Nanobody design against an Armillaria Fido domain protein

The target was a Fido domain-containing protein from the fungus Armillaria, possibly a single domain of a longer chain. The binder was a 125-residue nanobody.

Target sequence: MSSMVTRLLTPTYATMLNTHLVRQSVIVKPNELKSALVRPSQIARYEPHRSERYLAASLAYGIVKNHPFMDGNKRTGFLLGHMYLRAQGFPGLVMRDEDVTRIVDLFVGVADGSVDLEELSEMLERHT

Starting nanobody: DVQLVESGGGLVQPGGSLRLSCAASGRFFGLLDFGWFRQAPGKEREFVVAIDPFGSTYDAVSLEGRFTISRDNAKNTVYLQINSLRPEDTAVYYCASRDVLKFRPRFSPENADYWGQGTLVTVSS

Co-folded model of the target and the binder:
């Protein structure tokens, strides 16, 4: 992992993003925040065949599903996953205009429990 | 480029309701924040309400929840429902948007990327 990516995957950085997205940033589940942020490194270690887009999907999924912040979890998870890819020189989470609505709806579905990681990652890996 | 066109303004009675529309054109509609702002005669443009791509909303506290934003991503359209209209709600209402991937604080006139031309709402007896 690059130095930039290592900084991105910290509670400090994730909280900084959330602070700019909501009026008052509050971590309500600090262990769940930490758990979500280690998903890319854990998956890379134990499932080395997984794509970087799968790792980004898992990172975003962890933030959204585990709800570590009081507010702004979908937006924080989306932005963090996007920046995780971009910091490594890859395209962001959404590559095509026609995919925007589906990807946004999948993030809403992760939050309400109707969408699992495989569903999200399948869509984010399309056209790679 | 995003183009925004407001409609639905007009003359209404105090206590009435009105629904404004904002038709948006351009790519990546679903990754835009949208907001409604208003400008009363002789006053500065002020924030009314905003909605993000995921449907989360926030409004100006002084408006007491009378203003509701919604979006229809299939129609590329944003709506403002205004209830319990008062004479002080008379203003030109503007739709604005900004790119969610440009990380910025809460929506304000200074951080909007695109503006509509506005639609006039007049509340009078």
């Amino acid at each position: 992992m690059s130095s930039m990516v290592t900084r991105l995957l910290t509670p400090t950085y994730a909280t900084m993003l959330n602070t700019h997205l909501v009026r008052q940033s509050v971590i309500v589940k600090p262990n769940e925040l930490k758990s979500a942020l280690v998903r890319p490194s854990q998956i890379a270690r134990y499932e080395p065949h997984r794509s970087e887009r799968y790792l980004a999907a898992s990172l975003a999924y962890g933030i959204v599903k585990n709800h570590p912040f009081m507010d702004g979890n979908k937006r924080t998870g989306f932005l963090l996953g996007h920046m995780y890819l971009r910091a490594q020189g890859f395209p962001g989470l959404v590559m095509r205009d026609e995919d925007v609505t589906r990807i946004v709806d999948l993030f809403v579905g992760v939050a309400d429990g109707s969408v699992d990681l495989e569903e999200l990652s399948e869509m984010l890996e399309r056209h790679t | 480029d995003v183009q925004l066109v407001e409609s639905g303004g007009g003359l209404v009675q105090p206590g009435g309701s009105l629904r404004l529309s904002c038709a948006a054109s351009g790519r990546f509609f679903g990754l835009l924040d949208f907001g409604w702002f208003r400008q009363a005669p002789g006053k500065e443009r002020e924030f009314v309400v905003a909605i993000d791509p995921f449907g989360s909303t926030y409004d100006a506290v002084s408006l007491e929840g009378r203003f509701t934003i919604s979006r229809d991503n299939a129609k590329n359209t944003v709506y403002l429902q205004i209830n319990s209209l008062r004479p002080e709600d008379t203003a030109v209402y503007y739709c604005a948007s900004r790119d969610v991937l440009k990380f910025r604080p809460r929506f304000s006139p200074e951080n909007a990327d695109y503006w509509g031309q506005g639609t006039l709402v007049t509340v009078s007896s």

The site was mostly helical. On the target, it combined hydrophobic residues such as Met16, Leu17, Phe78, Val100 and Phe107 with charged ones such as Arg75 and Asp97, and included loops at residues 21–24 and 94–96. Numbering runs sequentially along each chain, without an antibody scheme, and all substitutions were in the nanobody. Every structure and binding outcome here was predicted, not measured. Each design was built on and compared with the current lead, initially the starting nanobody.

1. Phe28Asn in CDR1, with Lys102Pro and Ser108Thr in CDR3, sent computed binding far down. Phe28 had rested against the target's Arg96, Asp97 and Val100, while the other two had no consistent contact. The variant could not be placed reliably. Losing the ring or constraining CDR3 with proline might have been responsible.

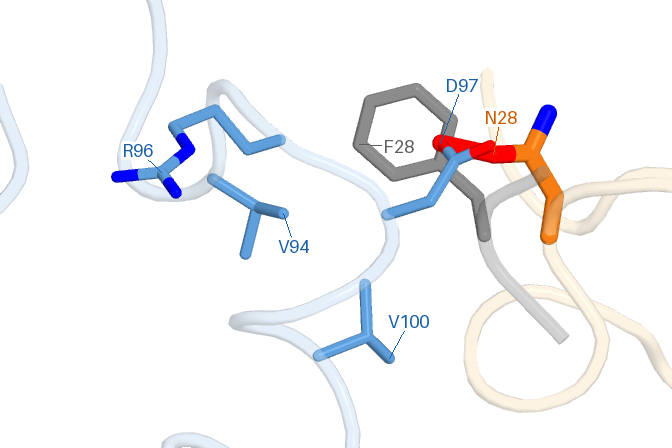
Phe28Asn beside target Val94, Arg96, Asp97 and Val100, with the old side chain gray, the new one orange and target residues blue. Throughout, dashed lines are the polar contacts of just the one model drawn; only those that persist from model to model count as bonds in the text.

2. Leu101Asp and Phe103Leu, both in CDR3, were expected to hurt badly. Leu101 had lain against the target's Phe78 and His82, and Phe103 against its Met16, Leu17 and His20. No dependable complex emerged. Burying a carboxylate beside Phe78 would plausibly be costly, though neither substitution was tested alone.

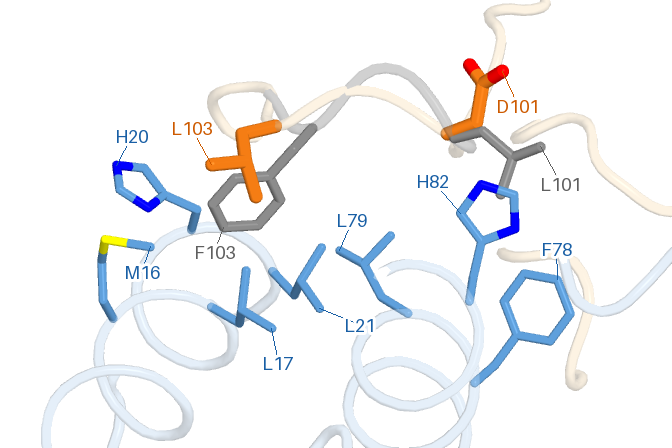
Leu101Asp and Phe103Leu near target Met16, Leu17, His20, Phe78 and His82.

3. Leu101Ala made the nanobody much less likely to bind, by the model, and left its position uncertain. Alanine introduced no charge, so the likely problem was size: a methyl group could not cover the target's Phe78 and His82 as leucine had.

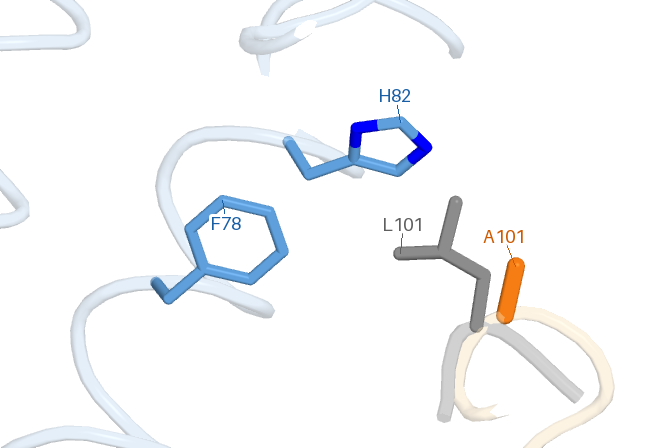
Leu101Ala next to target Phe78 and His82.

4. With Leu31Pro in CDR1 and Val100Ser in CDR3, computed binding dropped steeply. The nanobody's Leu31 had touched target Phe78, Val94 and Val100, and its own Val100 had leaned on target Arg75. No clear binding mode remained. Both substitutions reduced nonpolar surface, and proline may also have distorted CDR1.

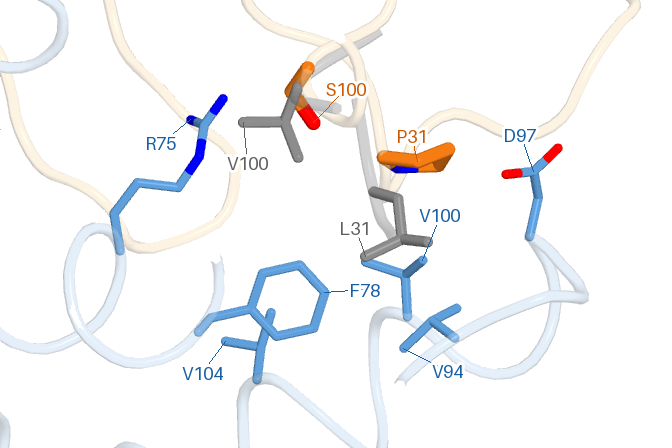
Leu31Pro and Val100Ser among target Arg75, Phe78, Val94 and Val100.

5. Phe28Thr and Leu31Phe were expected to hurt severely. The original CDR1 pair had shared the patch around target Val100, and the variant had no settled placement. Threonine may have covered too little, or the new ring may have crowded target Phe78 and Val94.

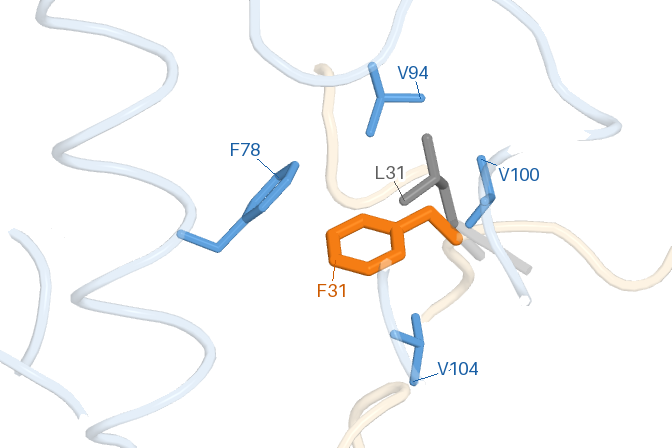
Leu31Phe facing target Phe78, Val94, Val100 and Val104.

6. Val100Ile raised computed binding. Valine had contacted only the target's Arg75, whereas isoleucine kept that contact and reached Phe78 as well. Its extra carbon probably filled space beside the aromatic ring while preserving the branched shape. This design became the current lead.

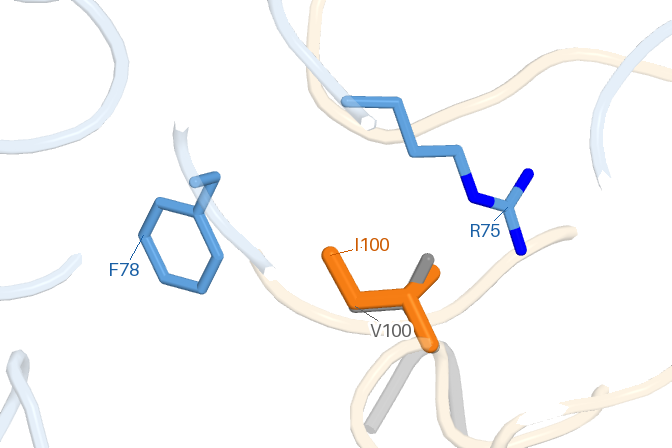
Val100Ile alongside target Arg75 and Phe78.

7. Arg27Asn and Asp33Lys, both in CDR1, left the design far less likely to bind, by the model. Arg27 had only grazed target Asp97 in the current lead, but Asp33 had formed a salt bridge with target Arg75. The prediction gave no trustworthy arrangement. Turning that attraction into repulsion was the likelier cause, although it was not isolated.

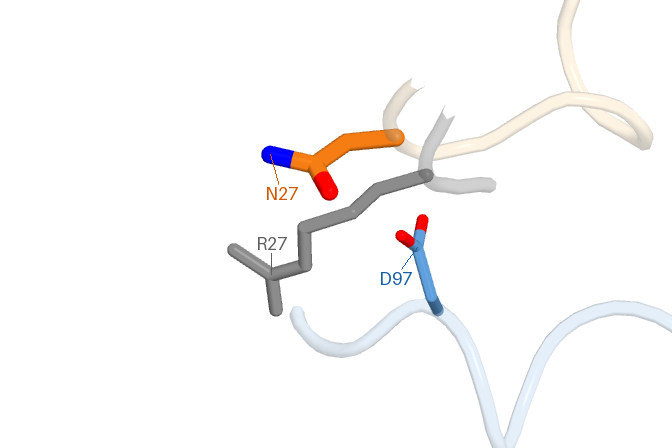
Arg27Asn near target Asp97.

8. Tyr58Leu in CDR2 and Arg106Ser in CDR3 were expected to help. Tyr58 had made no lasting contact, but leucine settled against target Leu21 and Arg23. Serine gave up Arg106's contacts with target Val22 and Arg23, also removing a close pairing of positive charges. Elsewhere, the nanobody's Asp52 met target Leu21, Asp59 formed a salt bridge with Arg23, and Arg104 gained a backbone hydrogen bond to His20. A closer fit to this loop probably explained the gain, and both substitutions were carried forward.

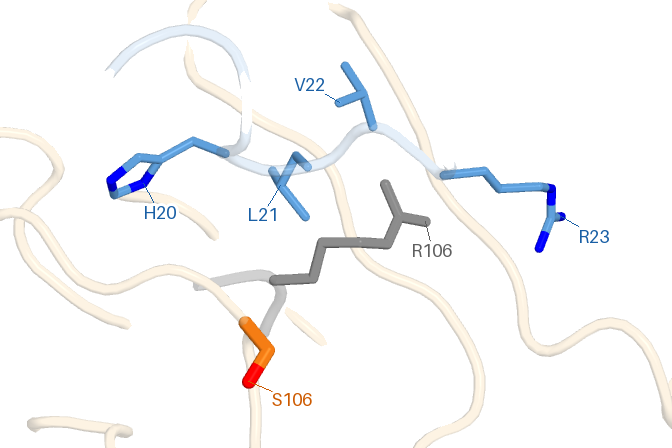
Arg106Ser by target His20, Leu21, Val22 and Arg23.

9. Computed binding went up with Asp99Ser, Phe103Pro and Ser106Arg, all in CDR3. Position 99 had no regular target contact before or after. Proline retained Phe103's contacts with target Met16 and Leu17 and traded His20 for Met83, so an aromatic ring was dispensable here. The restored Arg106 lay against target Arg23 and hydrogen-bonded to the backbone of Val22 and Arg23, suggesting that its earlier removal had not been essential. All three entered the current lead, with their separate contributions unknown.

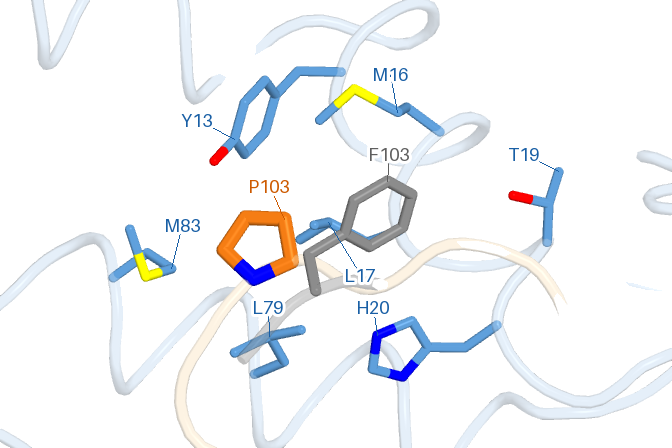
Phe103Pro among target Met16, Leu17, His20 and Met83.

10. Leu58Lys with Leu101Thr was less likely to bind, by the model. Leucine at 58 had covered target Leu21, Val22 and Arg23, while lysine merely brushed the last two. Threonine held target His82 but lost Phe78. The nanobody's Asp59 also lost its salt bridge and backbone hydrogen bond to Arg23, and Asp52 shifted from Leu21 to Arg75. New contacts from Phe28 to target Val94 and Pro103 to target Leu79 apparently did not compensate.

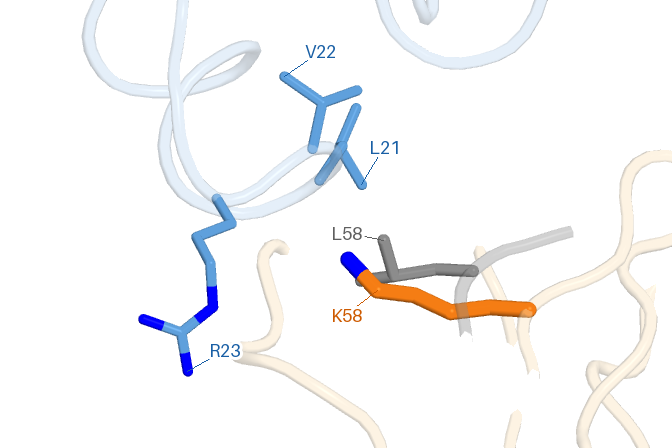
Leu58Lys beside target Leu21, Val22 and Arg23.

11. Ile51Phe and Asp59Tyr in CDR2, together with Leu101Gln, left computed binding about level. Position 51 still only skimmed target Leu21. Tyr59 kept the backbone hydrogen bond to target Arg23 but lost the salt bridge, which the nanobody's Glu64 supplied instead. Gln101 lost target Phe78 yet stayed against His82 and gained a backbone hydrogen bond to it. These exchanges may have balanced out, and the current lead was retained.

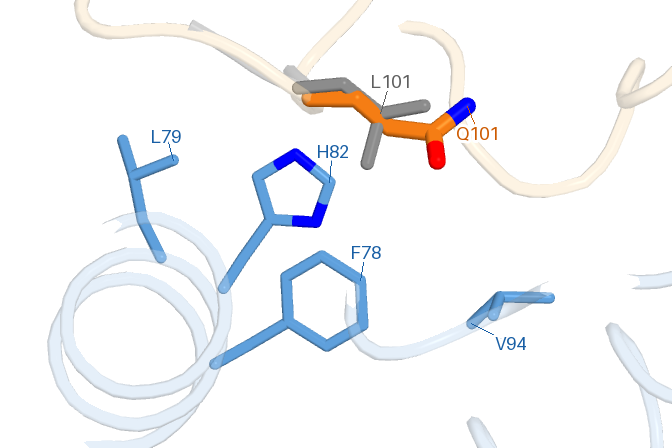
Leu101Gln near target Phe78, Leu79, His82 and Val94.

12. Gly30Tyr in CDR1 and Leu58Phe were expected to hurt greatly. Glycine had scarcely reached target Val100 and Val104, whereas tyrosine pressed against Val100 and Thr101 and hydrogen-bonded to the latter. Phe58 kept target Leu21 and Val22 but lost Arg23, and the nanobody's Phe28 lost target Arg96. These contacts did not readily explain so large a drop.

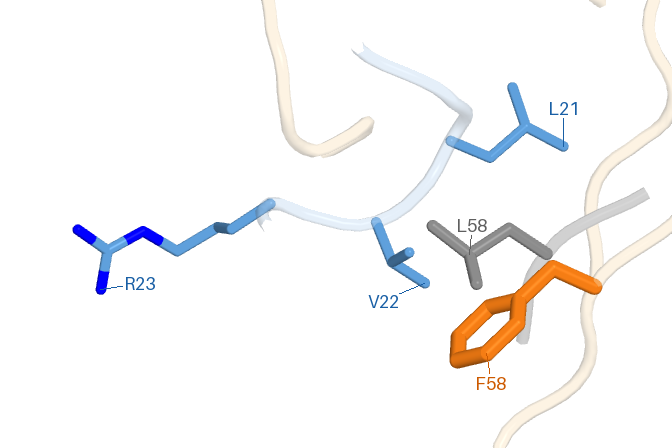
Leu58Phe against target Leu21, Val22 and Arg23.

13. Arg27Tyr, combined with Asp52Lys in CDR2, drove computed binding sharply down. The nanobody adopted a different pose, with position 27 moving from the fringe of target Asp97 to Tyr13 and Met16, and position 52 from target Leu21 to Asp97. The charge reversal may have disfavored the original placement on this arginine-bearing surface, but either substitution could have contributed.

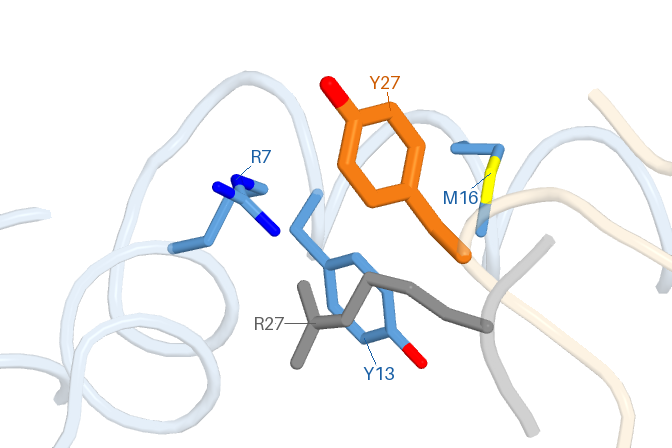
Arg27Tyr near target Arg7, Tyr13 and Met16, with the old binder laid onto the new pose.

14. Phe54Glu in CDR2 made binding far less likely, by the model, and no reliable pose was found. The ring had sat among the target's Lys74, Arg75, Phe78, Val104 and Phe107. Although two of these were positively charged, glutamate was a poor replacement, suggesting that the pocket favored nonpolar bulk over an opposite charge.

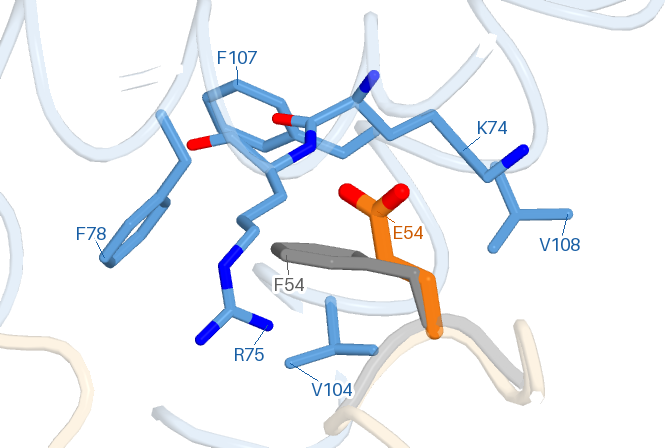
Phe54Glu, laid onto the earlier design's pose, among target Lys74, Arg75, Phe78, Val104 and Phe107.

15. Computed binding fell heavily with Gly30Glu and the CDR3 substitution Pro105Ala. Gly30 had been marginally in touch with target Val100 and Val104, and Pro105 with target His20. The variant's placement was unresolved. Such light contacts explained little, though glycine and proline may both have helped shape their loops.

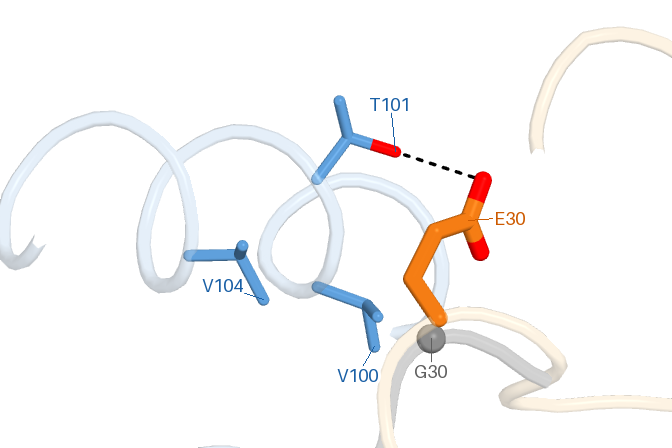
Gly30Glu near target Val100, Thr101 and Val104.

16. Phe28Leu was expected to make little difference. Leucine kept the packing and backbone hydrogen bond with target Asp97 but lost Met95, Arg96 and Val100, while the nanobody's Arg27 gained a hydrogen bond to the Met95 backbone. The ring's wider reach therefore seemed unnecessary in this setting. The current lead kept Phe28.

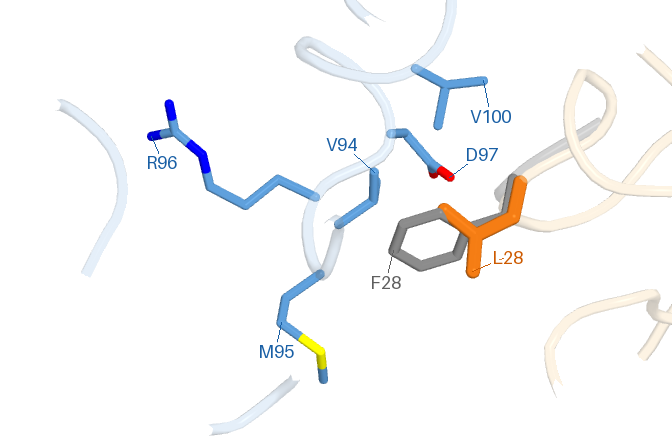
Phe28Leu beside target Met95, Arg96, Asp97 and Val100.

17. Leu31Ile was about as likely to bind as the current lead, by the model. Isoleucine held target Val100 but lost Phe78 and Val94. The nanobody's Phe28 picked up Val94, perhaps offsetting the loss. The substitution was not carried forward.

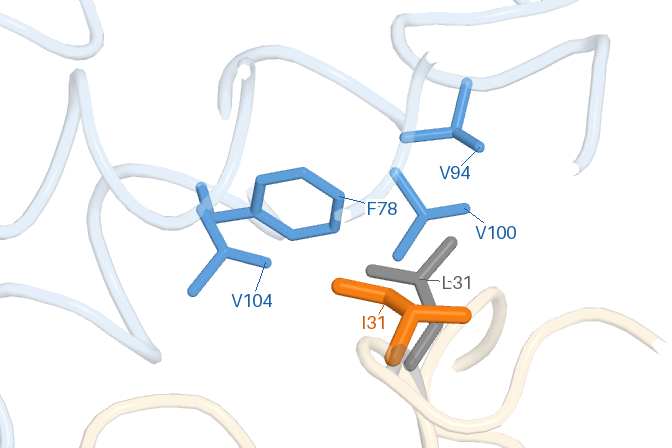
Leu31Ile facing target Phe78, Val94, Val100 and Val104.

The best overall was design 9, which was far more likely to bind than the starting nanobody, by the model, and had a confidently predicted interface. Its net substitutions were Tyr58Leu, Asp99Ser, Val100Ile and Phe103Pro.

Final nanobody: DVQLVESGGGLVQPGGSLRLSCAASGRFFGLLDFGWFRQAPGKEREFVVAIDPFGSTLDAVSLEGRFTISRDNAKNTVYLQINSLRPEDTAVYYCASRSILKPRPRFSPENADYWGQGTLVTVSS

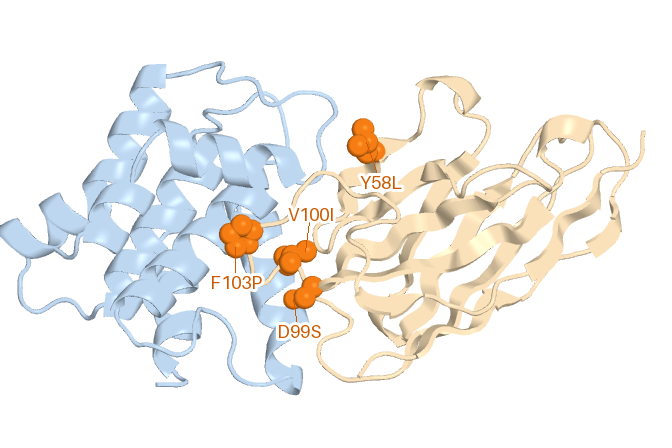
The final complex, with the target pale blue, the nanobody pale orange and side chains that differ from the start shown as orange spheres.

The predictions favored a nonpolar core around the target's Phe78, supplied by the nanobody's Phe54, Ile100, Leu101 and Leu31. Position 101 appeared to need length, since alanine fared badly while glutamine was tolerated alongside other substitutions. Leucine could stand in at 28, and isoleucine at 31. Around this core, the favored nanobody placed Leu58 on the target's Leu21–Arg23 loop, Pro103 against its Met16, Leu17 and Met83, and Arg106 within hydrogen-bonding reach of that loop's backbone. Acidic partners met both target arginines: Asp33 for Arg75, and Asp59, or alternatively Glu64, for Arg23.

The clearest substitutions to avoid, by the model, were Phe54Glu and Leu101Ala. Evidence from combined substitutions alone also argued against lysine at nanobody positions 33, 52 and 58, small polar residues at 28 and 100, aspartate at 101, proline or phenylalanine at 31, and large side chains in place of Gly30.